# Design review: a minibinder for a Sphingomonas acyl-CoA thioesterase

The target is an acyl-CoA thioesterase from Sphingomonas.

Target sequence: MLGHINNVAMAALFESGRVRFNKAMDLSGWHGHRWLVAKVEINYLAEGHFPGDVEIATGVGDIGTRSWYLLSTAFQNGEPIATCDTVIVMSGGVNATALPLEFRAGLEAHRIRRG

Starting binder: MDDRRTRRRPLSFPVVVEDDDGDVLPFYVTITLEGKKKGKKKKNIKLSIEIVSNDDLSEKDQQRAQKFIDRLMIFFAEAFDKGKFFAE

Computed backbone of the complex, before any changes:
Amino acid sequence: MLGHINNVAMAALFESGRVRFNKAMDLSGWHGHRWLVAKVEINYLAEGHFPGDVEIATGVGDIGTRSWYLLSTAFQNGEPIATCDTVIVMSGGVNATALPLEFRAGLEAHRIRRG
Amino acid sequence: MDDRRTRRRPLSFPVVVEDDDGDVLPFYVTITLEGKKKGKKKKNIKLSIEIVSNDDLSEKDQQRAQKFIDRLMIFFAEAFDKGKFFAE
Repeated sequence: MLGHINNVAMAALFESGRVRFNKAMDLSGWHGHRWLVAKVEINYLAEGHFPGDVEIATGVGDIGTRSWYLLSTAFQNGEPIATCDTVIVMSGGVNATALPLEFRAGLEAHRIRRG
Repeated sequence: MDDRRTRRRPLSFPVVVEDDDGDVLPFYVTITLEGKKKGKKKKNIKLSIEIVSNDDLSEKDQQRAQKFIDRLMIFFAEAFDKGKFFAE
């Protein structure tokens, strides 16, 4: 079955991108906080094809008081074939009312703009 | 041109989640589906899955919500691959 990259594979690629980003942010170092996905939005823009590399780019979008967006784009041959926007919410912890300032600064350092 | 011109109404609906005992969990999931395959090679398909709750969820319910999103993502991805929700 040479041809289209199926939607399950695309979802898995986006998940891998989020895992790599979460490691870069060292989320385990913030063990008093939980980071839960509150929303996932995938836009399938074009069919991707095997064989062919797919590149996932992930960065930080809007940052709220207790939440933030992860913005991922999948590219093949330089063209965007899908996007995945994820909302991460800080939850749990004692008196967790806002993102820790140091964590927010880390997110700001990874801000990107799509488009 | 097909029988529509400029707009598609998103299909959006809530899903109530129950535990193993049949009790309704304190959150629901909103699923939004938009678009369809257009023309020869283009897709314009959006899948959005969102957890909605009035209050902060307990740790247990947060884990349940996360698992439910994951399951829904796989469910719809598989359905899309089989053409169940959109013409292929």

All structures and binding effects described here are computed predictions, not measurements.

Variant 1. K42R+K46G changes binder Lys42, which grazes target Leu45 and Ala46, and Lys46, which rests against target Glu41 from the binder's third strand. The variant is predicted to bind worse than its parent, the best design so far, and is dropped. It has no reliable modelled placement; glycine may loosen the strand.

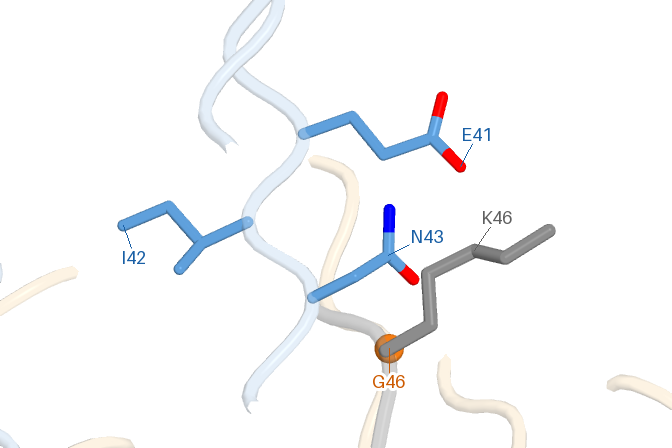
K46G beside target Glu41, Ile42 and Asn43, with the old side chain gray, the new orange and the target blue. Each close-up shows one of several predicted models, with close polar atoms joined by dashes; only those that persist from model to model count as bonds in the text.

Variant 2. K37F+L47F replaces Lys37, which has no consistent target contact, and Leu47, whose backbone hydrogen-bonds to that of target Ile42. A weaker binder is expected. The docking becomes uncertain, so contacts cannot show which phenylalanine is responsible.

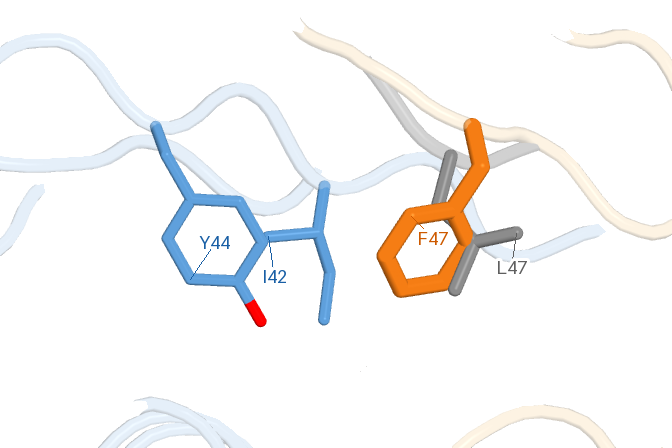
L47F with target Ile42 and Tyr44.

Variant 3. L47M+I49F alters two third-strand residues that pair, backbone to backbone, with target Ile42 and Val40. Predicted binding is about the same, and the parent stays. Both pairings survive, and Met47 reaches target Tyr44. Main-chain bonds can persist under quite different side chains.

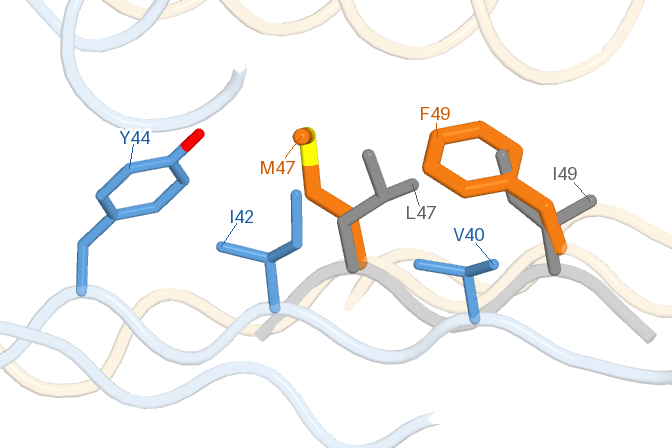
L47M+I49F with target Val40, Ile42 and Tyr44.

Variant 4. I45V+S48K changes Ile45, which meets target Tyr44 through both packing and backbone pairing, and Ser48, which lies against target Glu41. This variant is predicted to bind far worse. No dependable complex emerges to explain why, although lysine might seem a natural partner for Glu41.

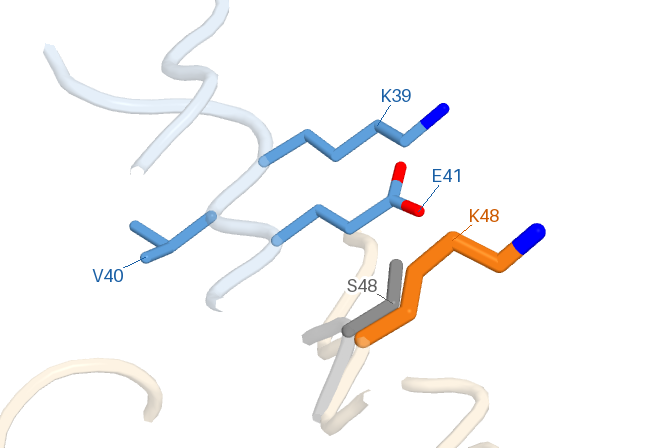
S48K with target Lys39, Val40 and Glu41.

Variant 5. N44R+K46V replaces Asn44, in marginal contact with target Tyr44, and Lys46, next to target Glu41. The result is expected to be a weaker binder, again without a settled placement. Both replacements of Lys46 fare poorly, but neither is tested alone.

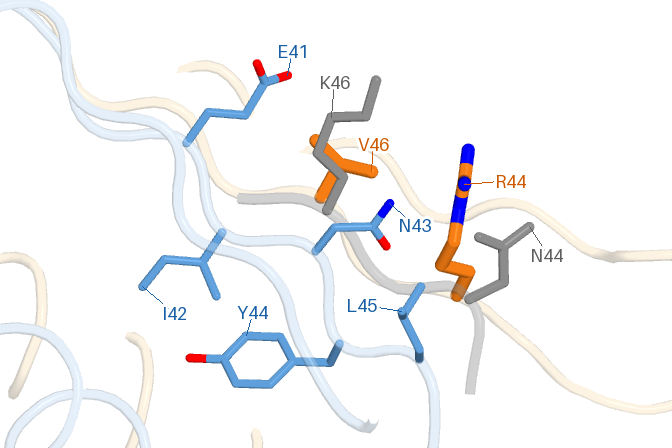
N44R+K46V with target Glu41 through Leu45.

Variant 6. N44M+I45T changes the binder's Asn44 and Ile45, which touch target Tyr44 lightly and closely, respectively. The pair is predicted to bind better and becomes the parent. Met44 lies against target Asn7 and Tyr44, Thr45 keeps only the backbone bond, and binder Ser48 gains a hydrogen bond to target Glu41. Methionine's flexible, nonpolar chain plausibly suits the aromatic ring, though the two mutations share the credit.

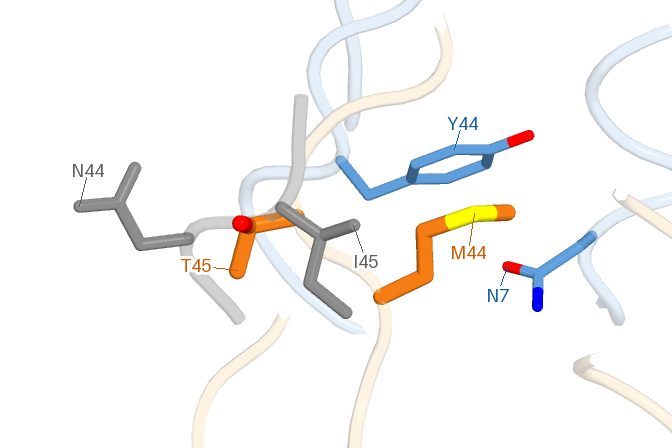
N44M+I45T with target Asn7 and Tyr44.

Variant 7. E59D+A77V moves to the binder's helix, where Glu59 forms a salt bridge with target Arg34 and Ala77 sits against target Asn7 and Val8. Predicted binding is worse. The shorter Asp59 loses the bridge. Val77 keeps its neighbors, but binder Asp81 loses contacts with target Asn6 and Val8, suggesting that the added bulk shifts the helix.

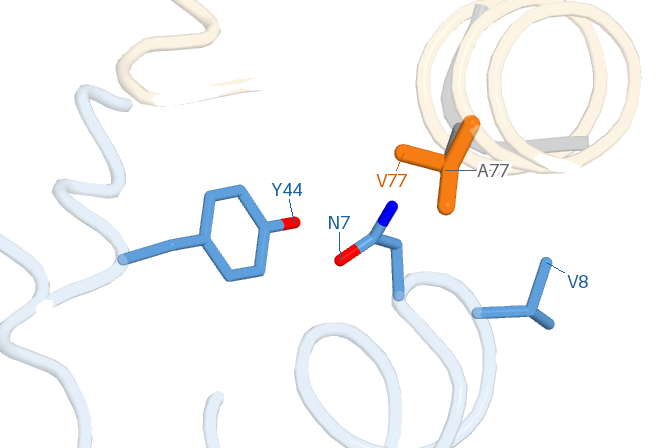
A77V with target Asn7, Val8 and Tyr44.

Variant 8. E59Y+Q66W replaces Glu59, the partner of target Arg34, and Gln66, which hydrogen-bonds to the backbone of target Val37. The variant is expected to be a weaker binder. Tyr59 only brushes Arg34, while Trp66 touches target Asn22 and Val37 without the hydrogen bond. Binder Asp70 gains a salt bridge to target Arg18 as Asp56 loses its bridge to target Arg66. The extra packing may not repay the lost polar contacts.

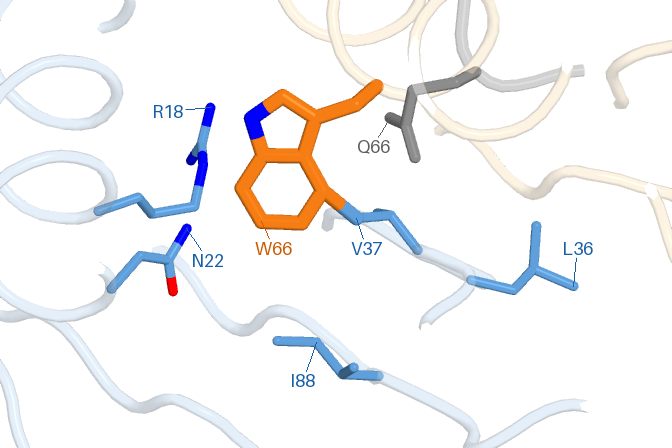
Q66W with target Arg18, Asn22, Leu36 and Val37.

Variant 9. D81N alters an aspartate that touches target Asn6 and hydrogen-bonds to Asn7 and to the backbone of Asn7 and Val8. It is predicted to bind worse. Asn81 stays in place but makes none of those bonds, and binder Met44 loses contact with Asn7. The carboxylate probably caps the start of the target's helix, where free backbone NH groups favor a negative acceptor over a neutral amide.

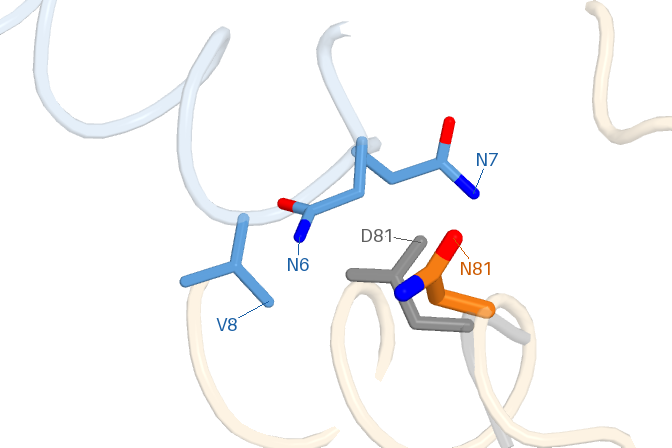
D81N with target Asn6, Asn7 and Val8.

Variant 10. L57Y changes a binder loop residue that skims target Leu36 and Ser91. The expected result is a weaker binder. Tyr57 contacts Leu36 more fully and binder Lys46 bridges to target Glu41, but binder Asp56 loses its bridge to target Arg66, and Gln66 its bond to target Val37. The ring may gain room at its neighbors' expense.

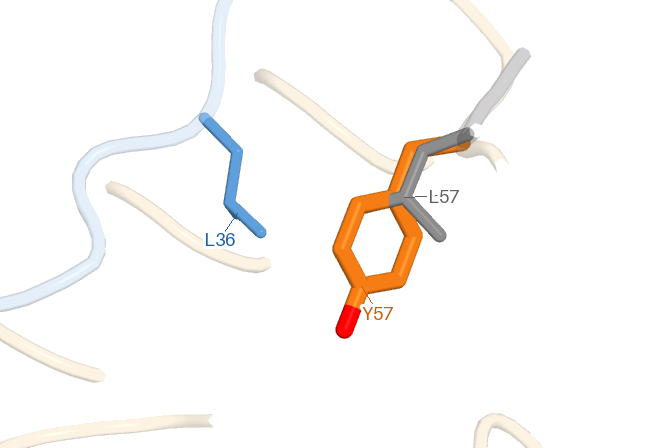
L57Y with target Leu36, the old binder superimposed on the new pose.

Variant 11. I69V+M73L changes two helix residues: Ile69 touches target Val37, and Met73 covers target Val40 and Ile42. This variant is predicted to bind better and takes over as parent. Val69 makes only light contact, Leu73 holds both of methionine's partners, and binder Gln66 adds contact with target Leu36. More compact side chains may let the helix settle onto the target's hydrophobic sheet.

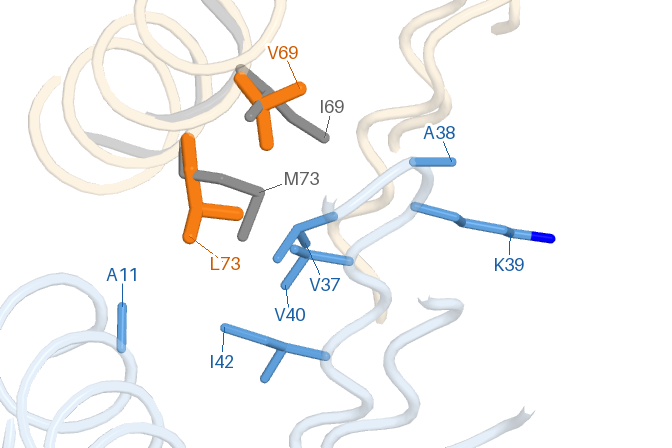
I69V+M73L with target Ala11, Val37, Val40 and Ile42.

Variant 12. P10R+Q62V+Q66N+F80D changes four sites. Pro10 has no regular target contact; Gln62 touches target Arg34 and Leu36 and hydrogen-bonds to Ser91; Gln66 bonds to the backbone of target Val37; and Phe80 grazes target Asn7. A stronger binder is expected, and all four mutations enter the parent. Asn66 now bonds to the backbones of both Trp35 and Val37 on the target, and Asp80 bonds to Asn7. Val62 keeps the packing without the Ser91 bond, while Arg10 stays uninvolved. Short polar side chains seem well matched to these sites, but no mutation is isolated.

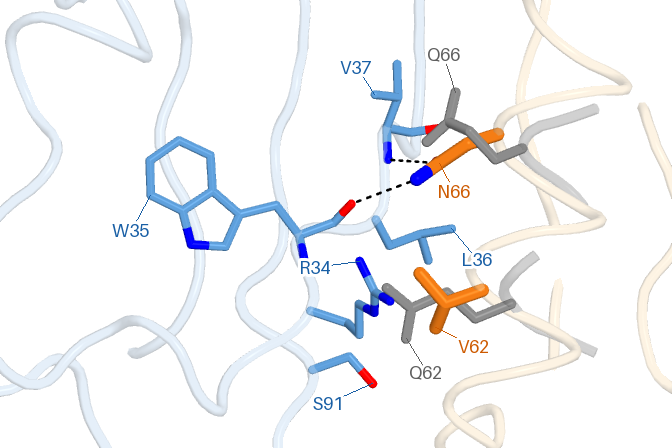
Q62V+Q66N with target Arg34 through Val37 and Ser91.

Variant 13. L47A+V62I changes Leu47, paired with target Ile42, and Val62, against target Arg34 and Leu36. The variant is predicted to bind worse. Both positions keep those contacts, but binder Glu59 loses its bridge to Arg34 and Asp81 loses a bond to target Asn7. The cause is unclear and may be indirect.

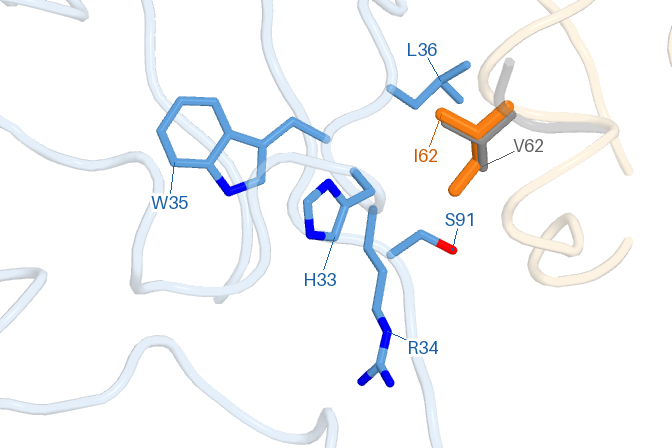
V62I with target His33 through Leu36 and Ser91.

Variant 14. L47T+I49V+E50H+L73A alters three strand residues, which meet target Ile42, Val40 and Lys39 respectively, and Leu73, which covers target Ala11, Val40 and Ile42. It is expected to be a much weaker binder. The strand pairing holds and Thr47 adds a hydrogen bond to target Tyr44, but binder Met44 loses its contact there and Ala73 scarcely reaches Val40. Uncovering the hydrophobic patch is a likely cost, as may be removing the acid beside Lys39.

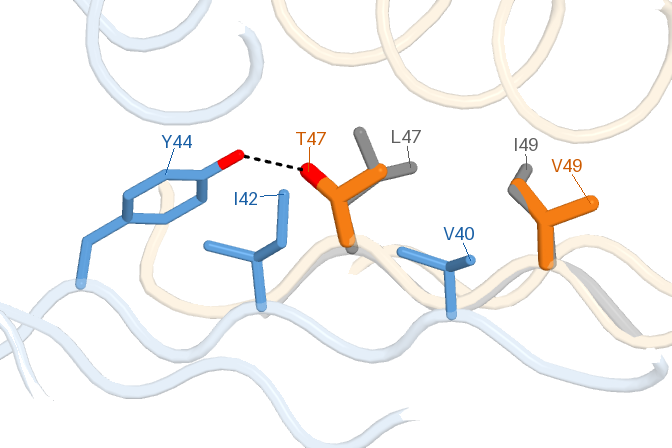
L47T+I49V with target Val40, Ile42 and Tyr44.

Variant 15. I49V+I51M+Q63K+D81A changes Ile49 and Ile51, paired with target Val40 and Ala38; Gln63, which brushes target Arg34; and Asp81, bonded to target Asn7 and Val8. Binding is predicted to be worse. The pairings remain, but Met51 loses side-chain contact with Ala38, and neither Lys63 nor Ala81 engages the target. Given variant 9, the missing carboxylate is the leading suspect.

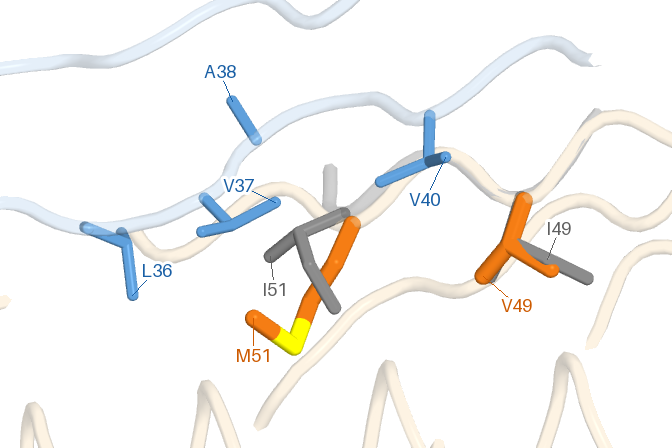
I49V+I51M with target Leu36, Val37, Ala38 and Val40.

Variant 16. L73F enlarges the residue over target Ala11, Val40 and Ile42. Expected binding is essentially unchanged, so the parent keeps Leu73. Phe73 covers the same three residues, with gains and losses scattered elsewhere. The patch appears to accept a larger hydrophobic group without rewarding it.

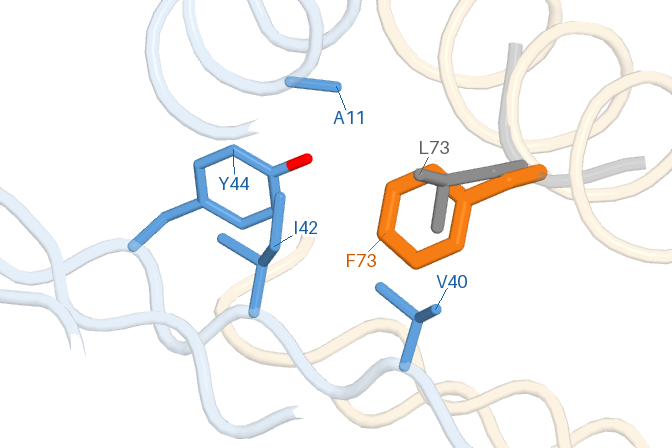
L73F with target Ala11, Val40, Ile42 and Tyr44.

Variant 17. I49V, now alone, trims the residue paired with target Val40. It is predicted to bind better and becomes the parent. The backbone bond is unchanged, and the contacts do not explain the gain. Binder Glu59 even leaves target Arg34, so that salt bridge looks dispensable. The setbacks in variants 14 and 15 probably come from their other mutations.

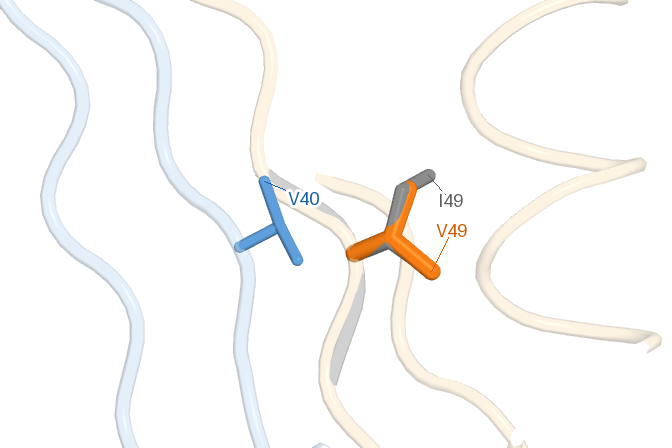
I49V with target Val40.

Variant 18. D56S+E59R+N66G+E78D replaces Asp56, bridged to target Arg66; Glu59, now against target His33; Asn66, bonded to target Trp35 and Val37; and Glu78, against target Val8. A far weaker binder is expected. Ser56 disengages, Arg59 brings positive charge close to target Arg34, and Gly66 loses both hydrogen bonds and may destabilize the helix. Asp78 keeps its contact. New salt bridges to target Glu47 and Arg18 apparently cannot offset these changes.

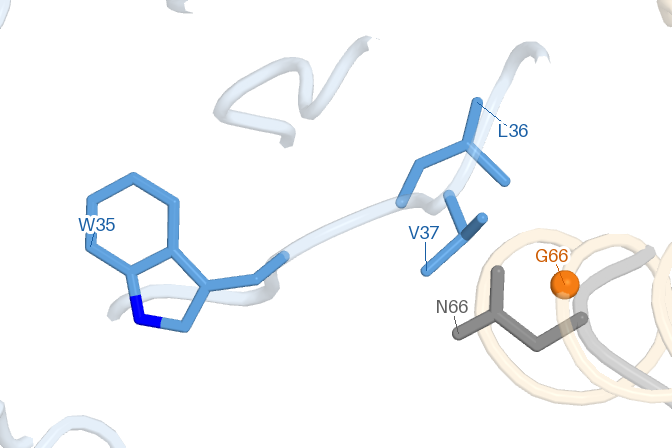
N66G with target Trp35, Leu36 and Val37.

The best design overall is variant 17, which combines P10R+N44M+I45T+I49V+Q62V+Q66N+I69V+M73L+F80D. It is predicted to bind far better than the starting binder, with a confidently modelled interface.

Final binder: MDDRRTRRRRLSFPVVVEDDDGDVLPFYVTITLEGKKKGKKKKMTKLSVEIVSNDDLSEKDVQRANKFVDRLLIFFAEADDKGKFFAE

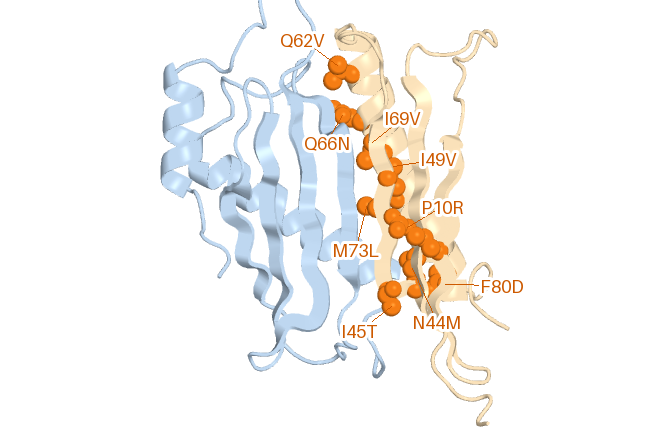
The final complex, with the target pale blue, the binder pale orange and side chains changed from the start shown as orange spheres.

The predictions favor a binder that extends the target's sheet and lays a helix alongside. Binder positions 45, 47, 49 and 51 pair with the backbones of target Tyr44, Ile42, Val40 and Ala38. The preferred strand has Met44 and Thr45 beside target Tyr44, valine at 49, and Lys46 and Ser48 retained beside target Glu41.

On the helix, the predictions favor leucine or phenylalanine at 73 over target Val40 and Ile42, compact residues at 62, 69 and 77, and an amide at 66, preferably asparagine, for the backbone of target Trp35 and Val37. They also favor acids: Asp81 at the start of the target's helix, Asp80 beside target Asn7, and loop Asp56 opposite target Arg66.

Changes best avoided are a neutral residue at 81, tyrosine at 57, glycine at 46 or 66, tryptophan at 66, alanine at 73 and positive charge near target Arg34. Only the first two are tested singly; the rest are inferred from combined mutations.